User: A phenylalanine sits on one helix of this site, with lysines and small polar residues nearby. The target is a sigma-70 family RNA polymerase sigma factor from Paenibacillus larvae, possibly just one domain.

Target: MSIGYNPHLGYEDQIIPAYEKMVHSVARKYRSCIGAGLDYDDLVSVGMIGLIQAFRNYDPDRLNRKVSSFSTYAFNMIKWSIQRFFGG

Starting 74-residue minibinder: GNLSKKEIEAIRDDIGNFIRQPFFPEHIQSLEDIEELADIFAEALSMELGIEDVEEVRRLIKSLLLEGFEKANQ

In silico complex, binder last:
């Protein structure tokens, strides 16, 4: 069984579901930016990619900023992923 | 409540970090956003800390988020 693991957070299949609603919280704020050919599920998919990347990259020992909690790091990564999706 | 001092401090530290971020006042457009974040963090932090009383965690987080929101809008 191949399950993603982060020594600071644990197993991916335990952590990612706990933060899935955060992806929706962020994605909803960009709903009005959706143009033709995109829908809300596209924003959620992009945000989920950001969350997964946050999980895999999270290392509080290497974060030299005030961002030390995973919840803060994940929120920023989700937001950035969705913003980048719109060419920002 | 039912939370230990160590559990309270852990929750306060995490939520305090979140509230201090520039994105926090930008994200909160209504009290429903606070309720939503409280639900998210209660589920996530209760799992991470091994706390069974998720509602007690939620009440603490909601109070911290409200305090942070009021400070940001003063």
């Amino acid at each position: 069984m191949s399950i993603g693991y982060n020594p600071h957070l644990g197993y991916e299949d335990q952590i990612i579901p706990a933060y899935e609603k955060m992806v929706h919280s962020v994605a909803r704020k960009y709903r009005s930016c959706i143009g033709a050919g995109l829908d809300y599920d596209d924003l959620v998919s992009v945000g989920m990619i950001g969350l997964i990347q946050a999980f895999r990259n999270y290392d509080p020992d290497r974060l030299n900023r005030k961002v030390s909690s995973f919840s803060t790091y994940a929120f920023n990564m989700i937001k950035w992923s969705i913003q980048r999706f719109f060419g920002g | 409540g039912n939370l230990s001092k160590k559990e309270i401090e852990a929750i306060r530290d995490d939520i305090g970090n979140f509230i201090r971020q520039p994105f926090f006042p930008e994200h909160i457009q209504s009290l429903e956003d606070i309720e939503e974040l409280a639900d998210i963090f209660a589920e996530a932090l209760s799992m991470e800390l091994g706390i069974e009383d998720v509602e007690e965690v939620r009440r603490l987080i909601k109070s911290l988020l409200l305090e942070g929101f009021e400070k940001a809008n003063q």

How do they meet?

Advisor: That phenylalanine, target F75, touches binder F18 in the first helix and F23 and H27 in the following loop. The binder's second helix lies along the target from A18 to K29. Every structure and outcome here comes from prediction, not lab measurement. Each swap changes the parent, the best binder so far.

User: Binder H27 hydrogen-bonds to target S25 and touches K29 and F75, while I28 and Q29 make little or no contact. Give me a call on H27F/I28V/Q29E: keep, cut or indifferent?

Advisor: Indifferent; predicted binding is flat, so the parent stays. F27 reaches target V26, Y30 and K79, and E29 pairs with K29. Binder positions 27 and 36 both lose their hydrogen bonds to S25, perhaps offsetting the gains.

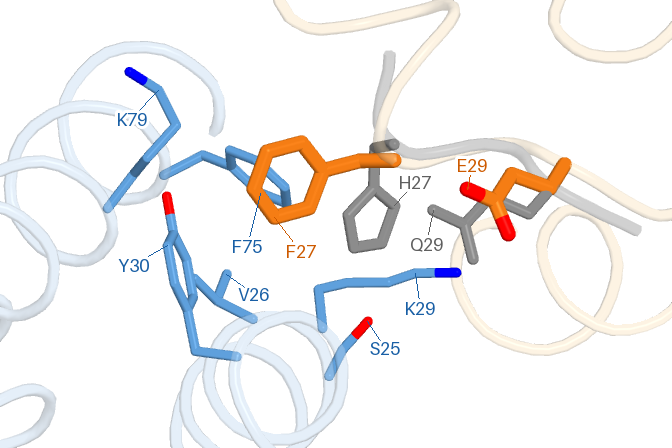
H27F and Q29E near target S25, K29 and F75, with old side chains gray, new ones orange and target residues blue. Here and below, any dashes link polar atoms that lie close in one sampled model; only those that persist from model to model count as bonds in the text.

User: Binder F23 rests against target F75, N76 and K79, H27 bonds to S25, and A42 has no steady contact. How does F23Y/H27F/A42G change binding?

Advisor: It boosts predicted binding and becomes the parent. Y23 keeps the ring contacts and adds a hydrogen bond to target N76, while F27 meets V26, K29, F75 and K79. The added hydroxyl plausibly helps, though no swap is isolated.

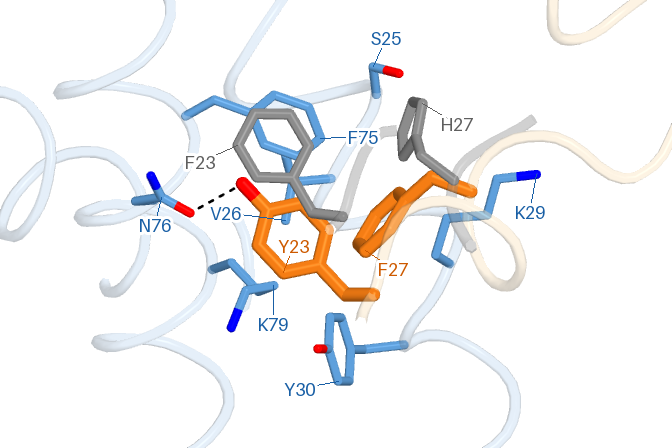
H27F and F23Y beside target V26, F75, N76 and K79.

User: Binder N17 hydrogen-bonds to target S68, A44 touches Y19, and E48 bonds to S71 and the backbone of F70 and S71. Would N17H/A44R/E48Q bind any differently from the parent?

Advisor: Yes, far more weakly in the prediction, with no reliable docking. Arginine may crowd target Y19, and glutamine lacks the charge that suits backbone NH groups, but the cause is unresolved.

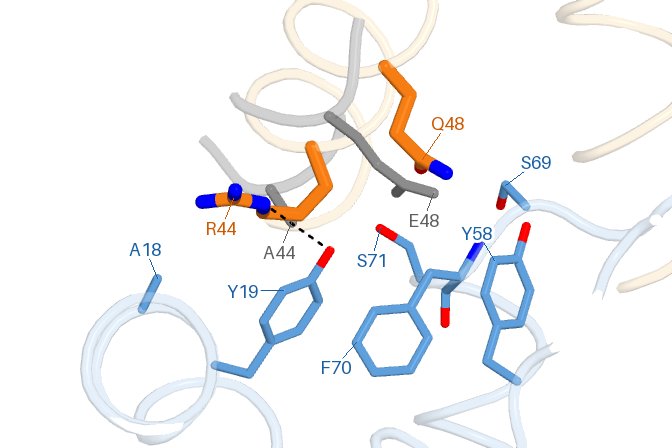
E48Q and A44R near target Y19, F70 and S71.

User: Binder M47 lies against target I15, A18 and Y19. Keep or cut M47R?

Advisor: Indifferent; computed binding is level, and the parent stays. R47 only grazes target A18, but binder F27 gains Y30 and E48 bonds to Y19. The methionine's packing seems dispensable.

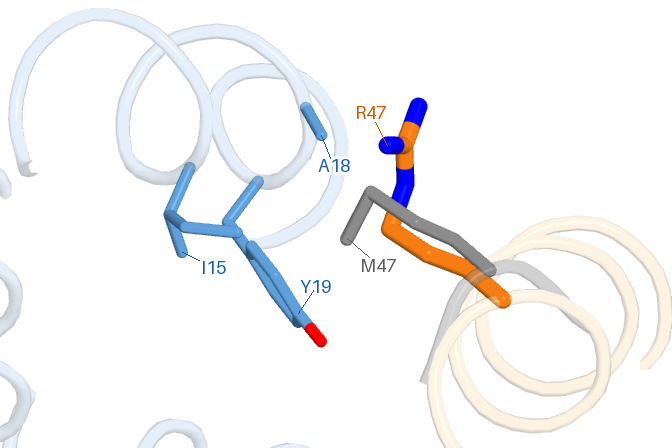
M47R beside target I15, A18 and Y19.

User: Binder I40 nestles against target K21 and M22. What does I40H do?

Advisor: It erodes predicted binding severely, leaving no trustworthy pose. A flat, polar ring probably fits poorly against the greasy methionine and lysine stem that isoleucine covers.

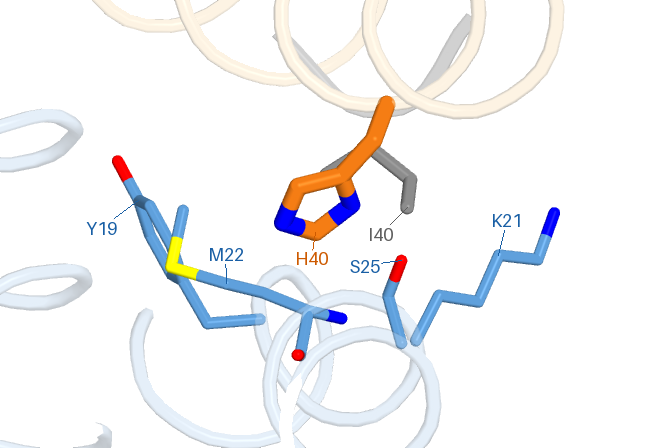
I40H near target K21 and M22.

User: Binder F18 touches target F75, A44 touches Y19, and L45 touches S71. Would F18M/A44W/L45H bind differently?

Advisor: Yes, much more weakly by prediction, and the model cannot place it with confidence. Tryptophan may be too bulky beside target Y19, though losing the ring at 18 or the leucine at 45 could also matter.

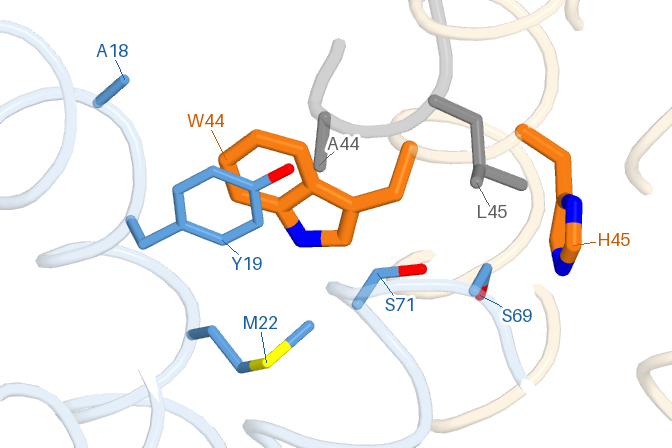
A44W and L45H near target Y19, M22 and S71.

User: Binder F41 spans target M22, S71 and F75. Your call on F41L?

Advisor: Cut; modelled binding worsens. L41 only brushes M22, and binder E36 loses its bond to target S25. Leucine is also hydrophobic, so the ring's size and shape probably count.

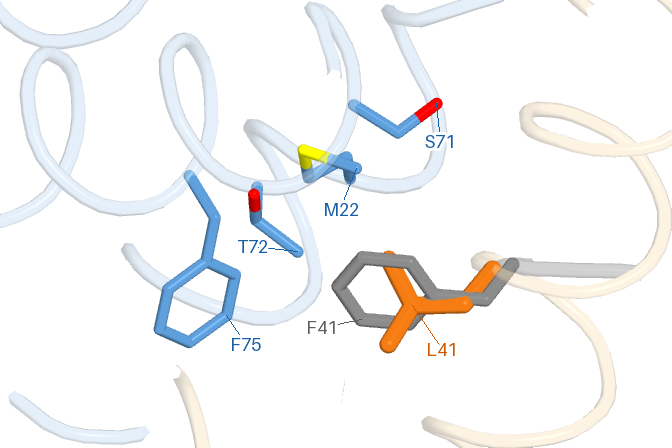
F41L among target M22, S71 and F75.

User: Binder I40 covers target K21 and M22, A44 meets Y19, and E48 holds F70 and S71. How does I40R/A44S/E48K affect binding?

Advisor: It sharply erodes predicted binding, and no dependable complex emerges. Arginine puts positive charge near target K21, serine makes a nonpolar contact polar, and lysine reverses the charge at 48. Any could contribute.

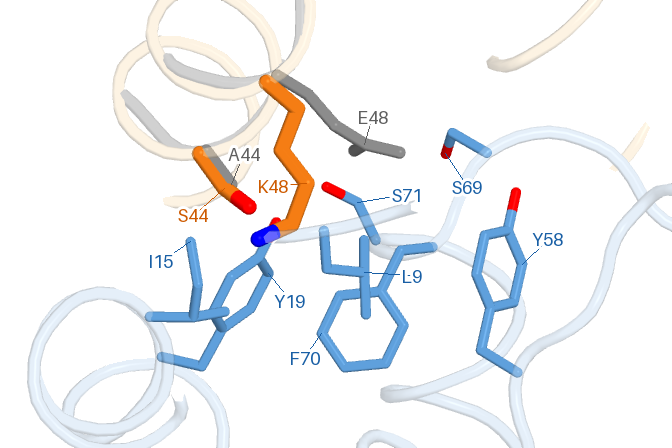
E48K and A44S, laid onto the parent's pose, near target Y19, F70 and S71.

User: Binder F27 touches target V26, K29, F75 and K79, F41 touches M22, S71 and F75, and E43 pairs with K21. Would F27L/F41D/E43Q bind differently?

Advisor: Yes, it is predicted to bind far more weakly, without a credible pose. Two rings and a salt bridge go together, and burying aspartate beside target M22 is likely costly.

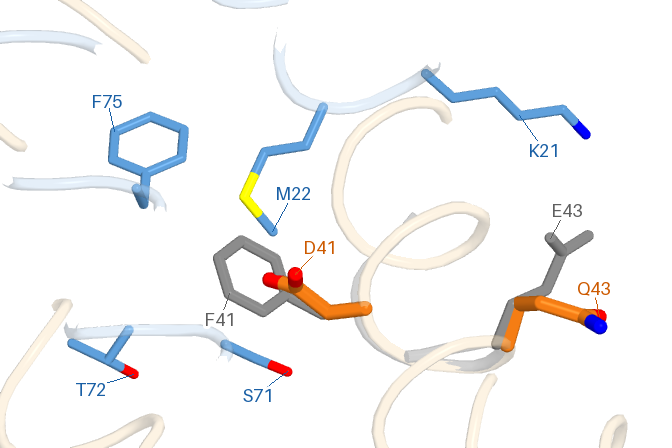
F41D and E43Q, laid onto the parent's pose, near target K21, M22 and F75.

User: Binder F41 and L45 share target S71, and A44 faces Y19. Keep or cut F41L/A44S/L45Q?

Advisor: Cut; predicted binding falls steeply and the docking becomes uncertain. F41L alone does less harm, suggesting that the polar swaps at 44 and 45, singly or together, add to the damage.

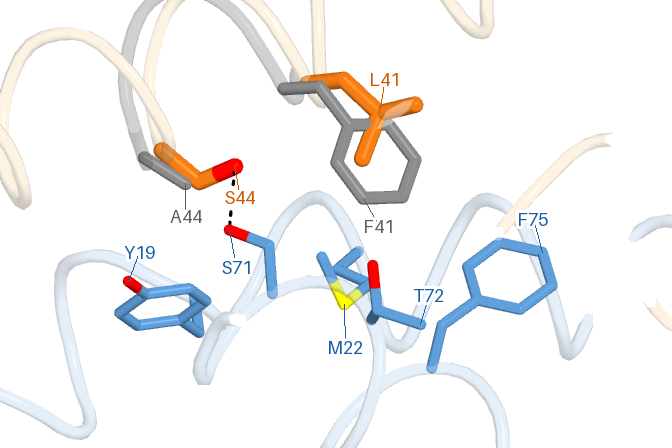
F41L and A44S near target Y19, M22 and S71.

User: Binder N17 bonds to target S68, Q29 has no steady partner, and M47 touches I15, A18 and Y19. What does N17Y/Q29E/M47R do?

Advisor: It boosts computed binding and becomes the parent. Y17 lies against target S68 and T72, E29 forms a salt bridge with K29, and R47 touches A18. Since M47R alone is neutral, the new ring or charge pair is the likelier source.

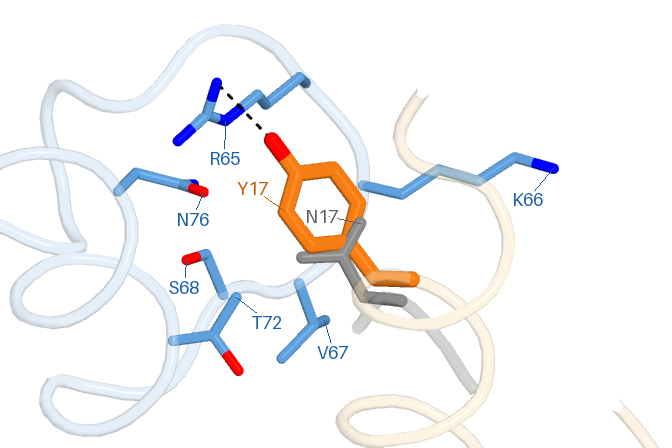
N17Y beside target V67, S68 and T72.

User: Binder L37 only skims target S25 and F75. Would L37W bind differently?

Advisor: Yes, more strongly in the prediction, and it is carried forward. W37 contacts target M22, S25, V26 and F75. Its broad indole ring apparently fills space between the target's helices that leucine leaves open.

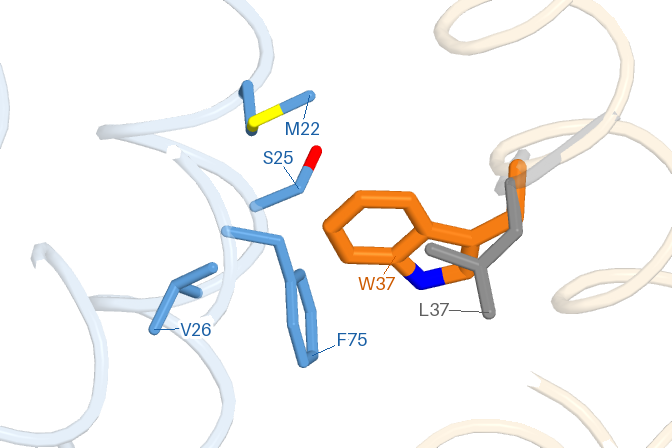
L37W among target M22, S25, V26 and F75.

User: Binder E29 and D33 form salt bridges with target K29, and E43 with target K21. Your call on E29K/D33Q/E43S?

Advisor: Cut; expected binding worsens. None of the replacements finds a steady partner, although binder E26 now touches target K29. Removing acids and adding a lysine probably spoils the match to this positive surface.

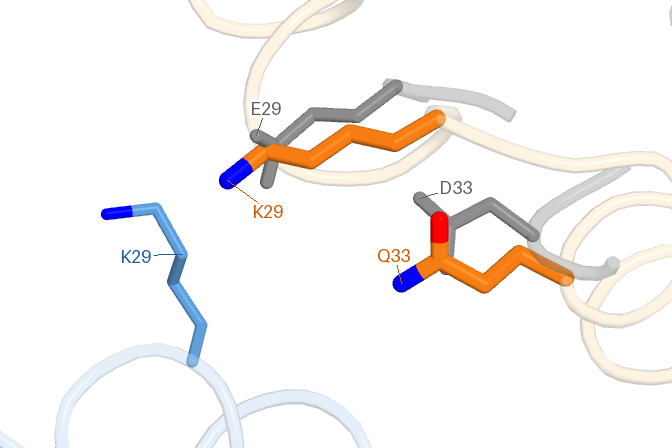
E29K and D33Q near target K29.

User: Binder F27 covers target V26, K29, Y30, F75 and K79, E29 pairs with K29, and F41 touches M22 and S71. How does F27T/E29Q/F41M change binding?

Advisor: It erodes predicted binding heavily. T27 has only target F75 and a backbone bond to K29, Q29 loses the salt bridge, and M41 retains only S71. Binder W37 also loses V26, so thinner packing is a likely cause.

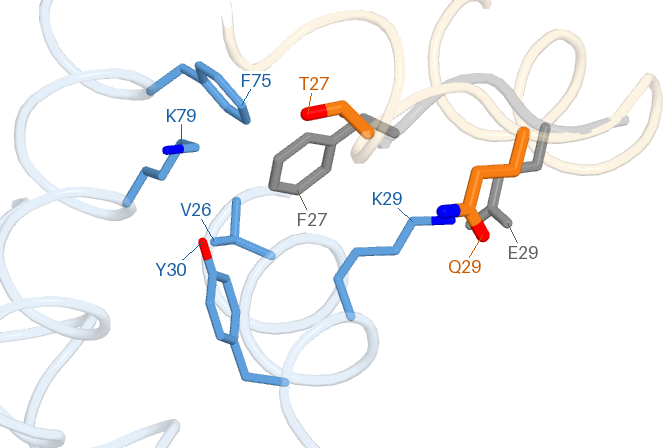
F27T and E29Q near target V26, K29, Y30 and F75.

User: Binder D14 hydrogen-bonds to target S69 and T72, F18 touches F75, and E43 pairs with K21. Would D14T/F18E/E43Y bind differently?

Advisor: Yes, far more weakly as modelled. T14 hardly reaches its partners, Y43 moves to target A18, and binder D39 also loses its bridge to K21. E18 still touches F75, but a charge probably suits that ring poorly.

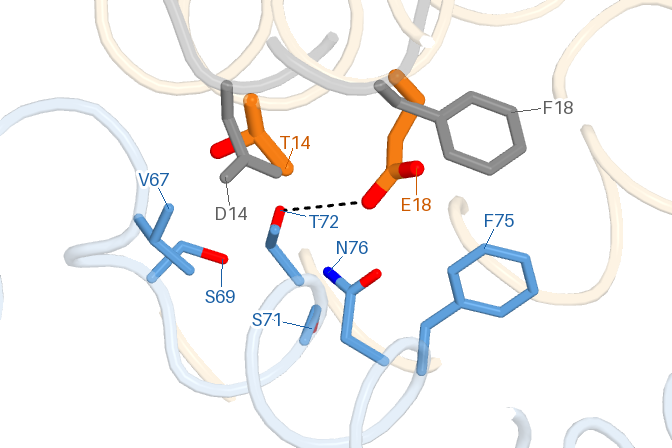
D14T and F18E near target S69, T72 and F75.

User: Binder Y23 bonds to target N76, F27 covers the patch around V26 and F75, and E48 bonds to Y19, F70 and S71. Keep or cut Y23F/F27L/E48K?

Advisor: Cut; predicted binding worsens. F23 lacks the N76 bond, L27 keeps only F75, and K48 shifts to target L9 and I15. Both salt bridges to target K29 also vanish, so the loss may be spread across the interface.

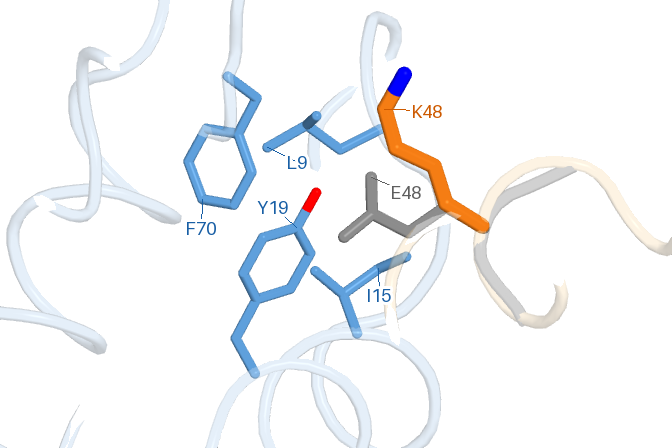
E48K near target L9, I15, Y19 and F70, with the old binder laid onto the new pose.

User: Binder E32 has no steady target contact. What does E32D do?

Advisor: It leaves predicted binding as is, and the parent stays. D32 has no lasting partner either, so shortening this acid probably changes little.

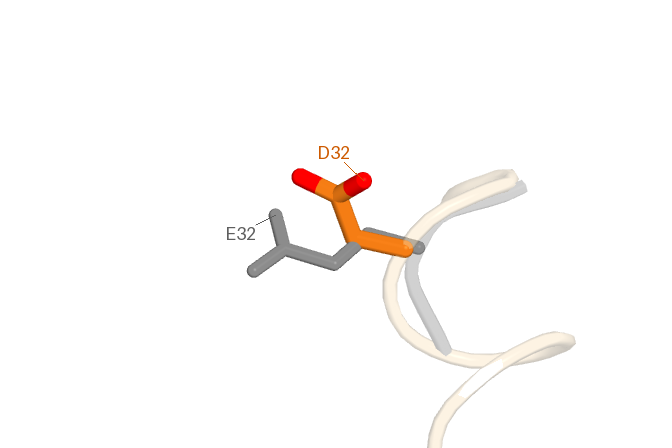
E32D, with no target residue close enough to draw.

User: Binder D14 bonds to target S69 and T72. Would D14A bind differently?

Advisor: No, essentially no differently in the prediction, so the parent stays. A14 scarcely touches either residue, and binder E43 loses its bridge to target K21. The contacts don't explain this tolerance, but it suggests that the larger loss with D14T/F18E/E43Y goes beyond D14's hydrogen bonds.

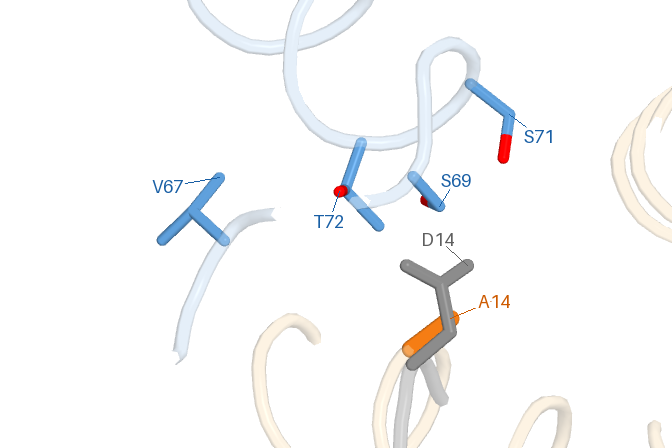
D14A near target S69 and T72.

User: Which design comes out best?

Advisor: The one carrying N17Y/F23Y/H27F/Q29E/L37W/A42G/M47R. It has a confidently modelled interface and is predicted to bind far better than the start.

Final sequence: GNLSKKEIEAIRDDIGYFIRQPYFPEFIESLEDIEEWADIFGEALSRELGIEDVEEVRRLIKSLLLEGFEKANQ

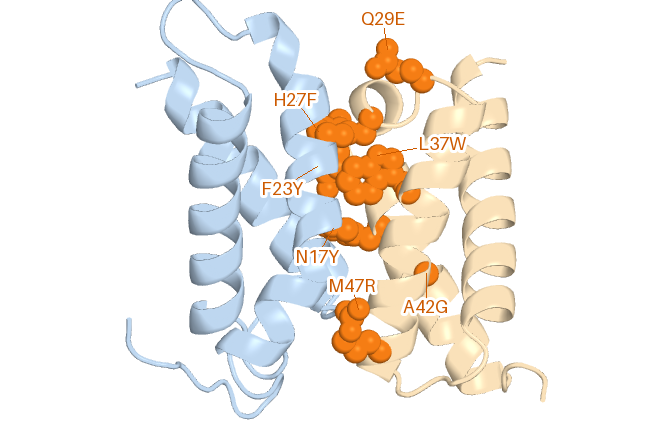
The final complex, with the target pale blue, the binder pale orange and side chains that differ from the start as orange spheres.

User: What does this target want from a binder?

Advisor: The predictions favor aromatic side chains around target M22, V26 and F75, and a nonpolar one against K21 and M22. Single swaps support binder W37, F41 and I40 in those roles. Grouped swaps suggest keeping F18 and F27 against F75, Y23 for its bond to N76, and Y17 near T72.

Around that core, they favor acids facing the target's positive residues: binder E29 and D33 for K29, E36 for R28, and D39 and E43 for K21. They also lean toward a small A44 against target Y19, and E48 for hydrogen bonds to Y19, F70 and S71, though none of these is tested alone.

Binder positions 14, 32 and 47 tolerate the single swaps tried. The predictions argue against shrinking the core rings, putting polar or charged groups into the packed surface, and stripping the acids that face the target's lysines.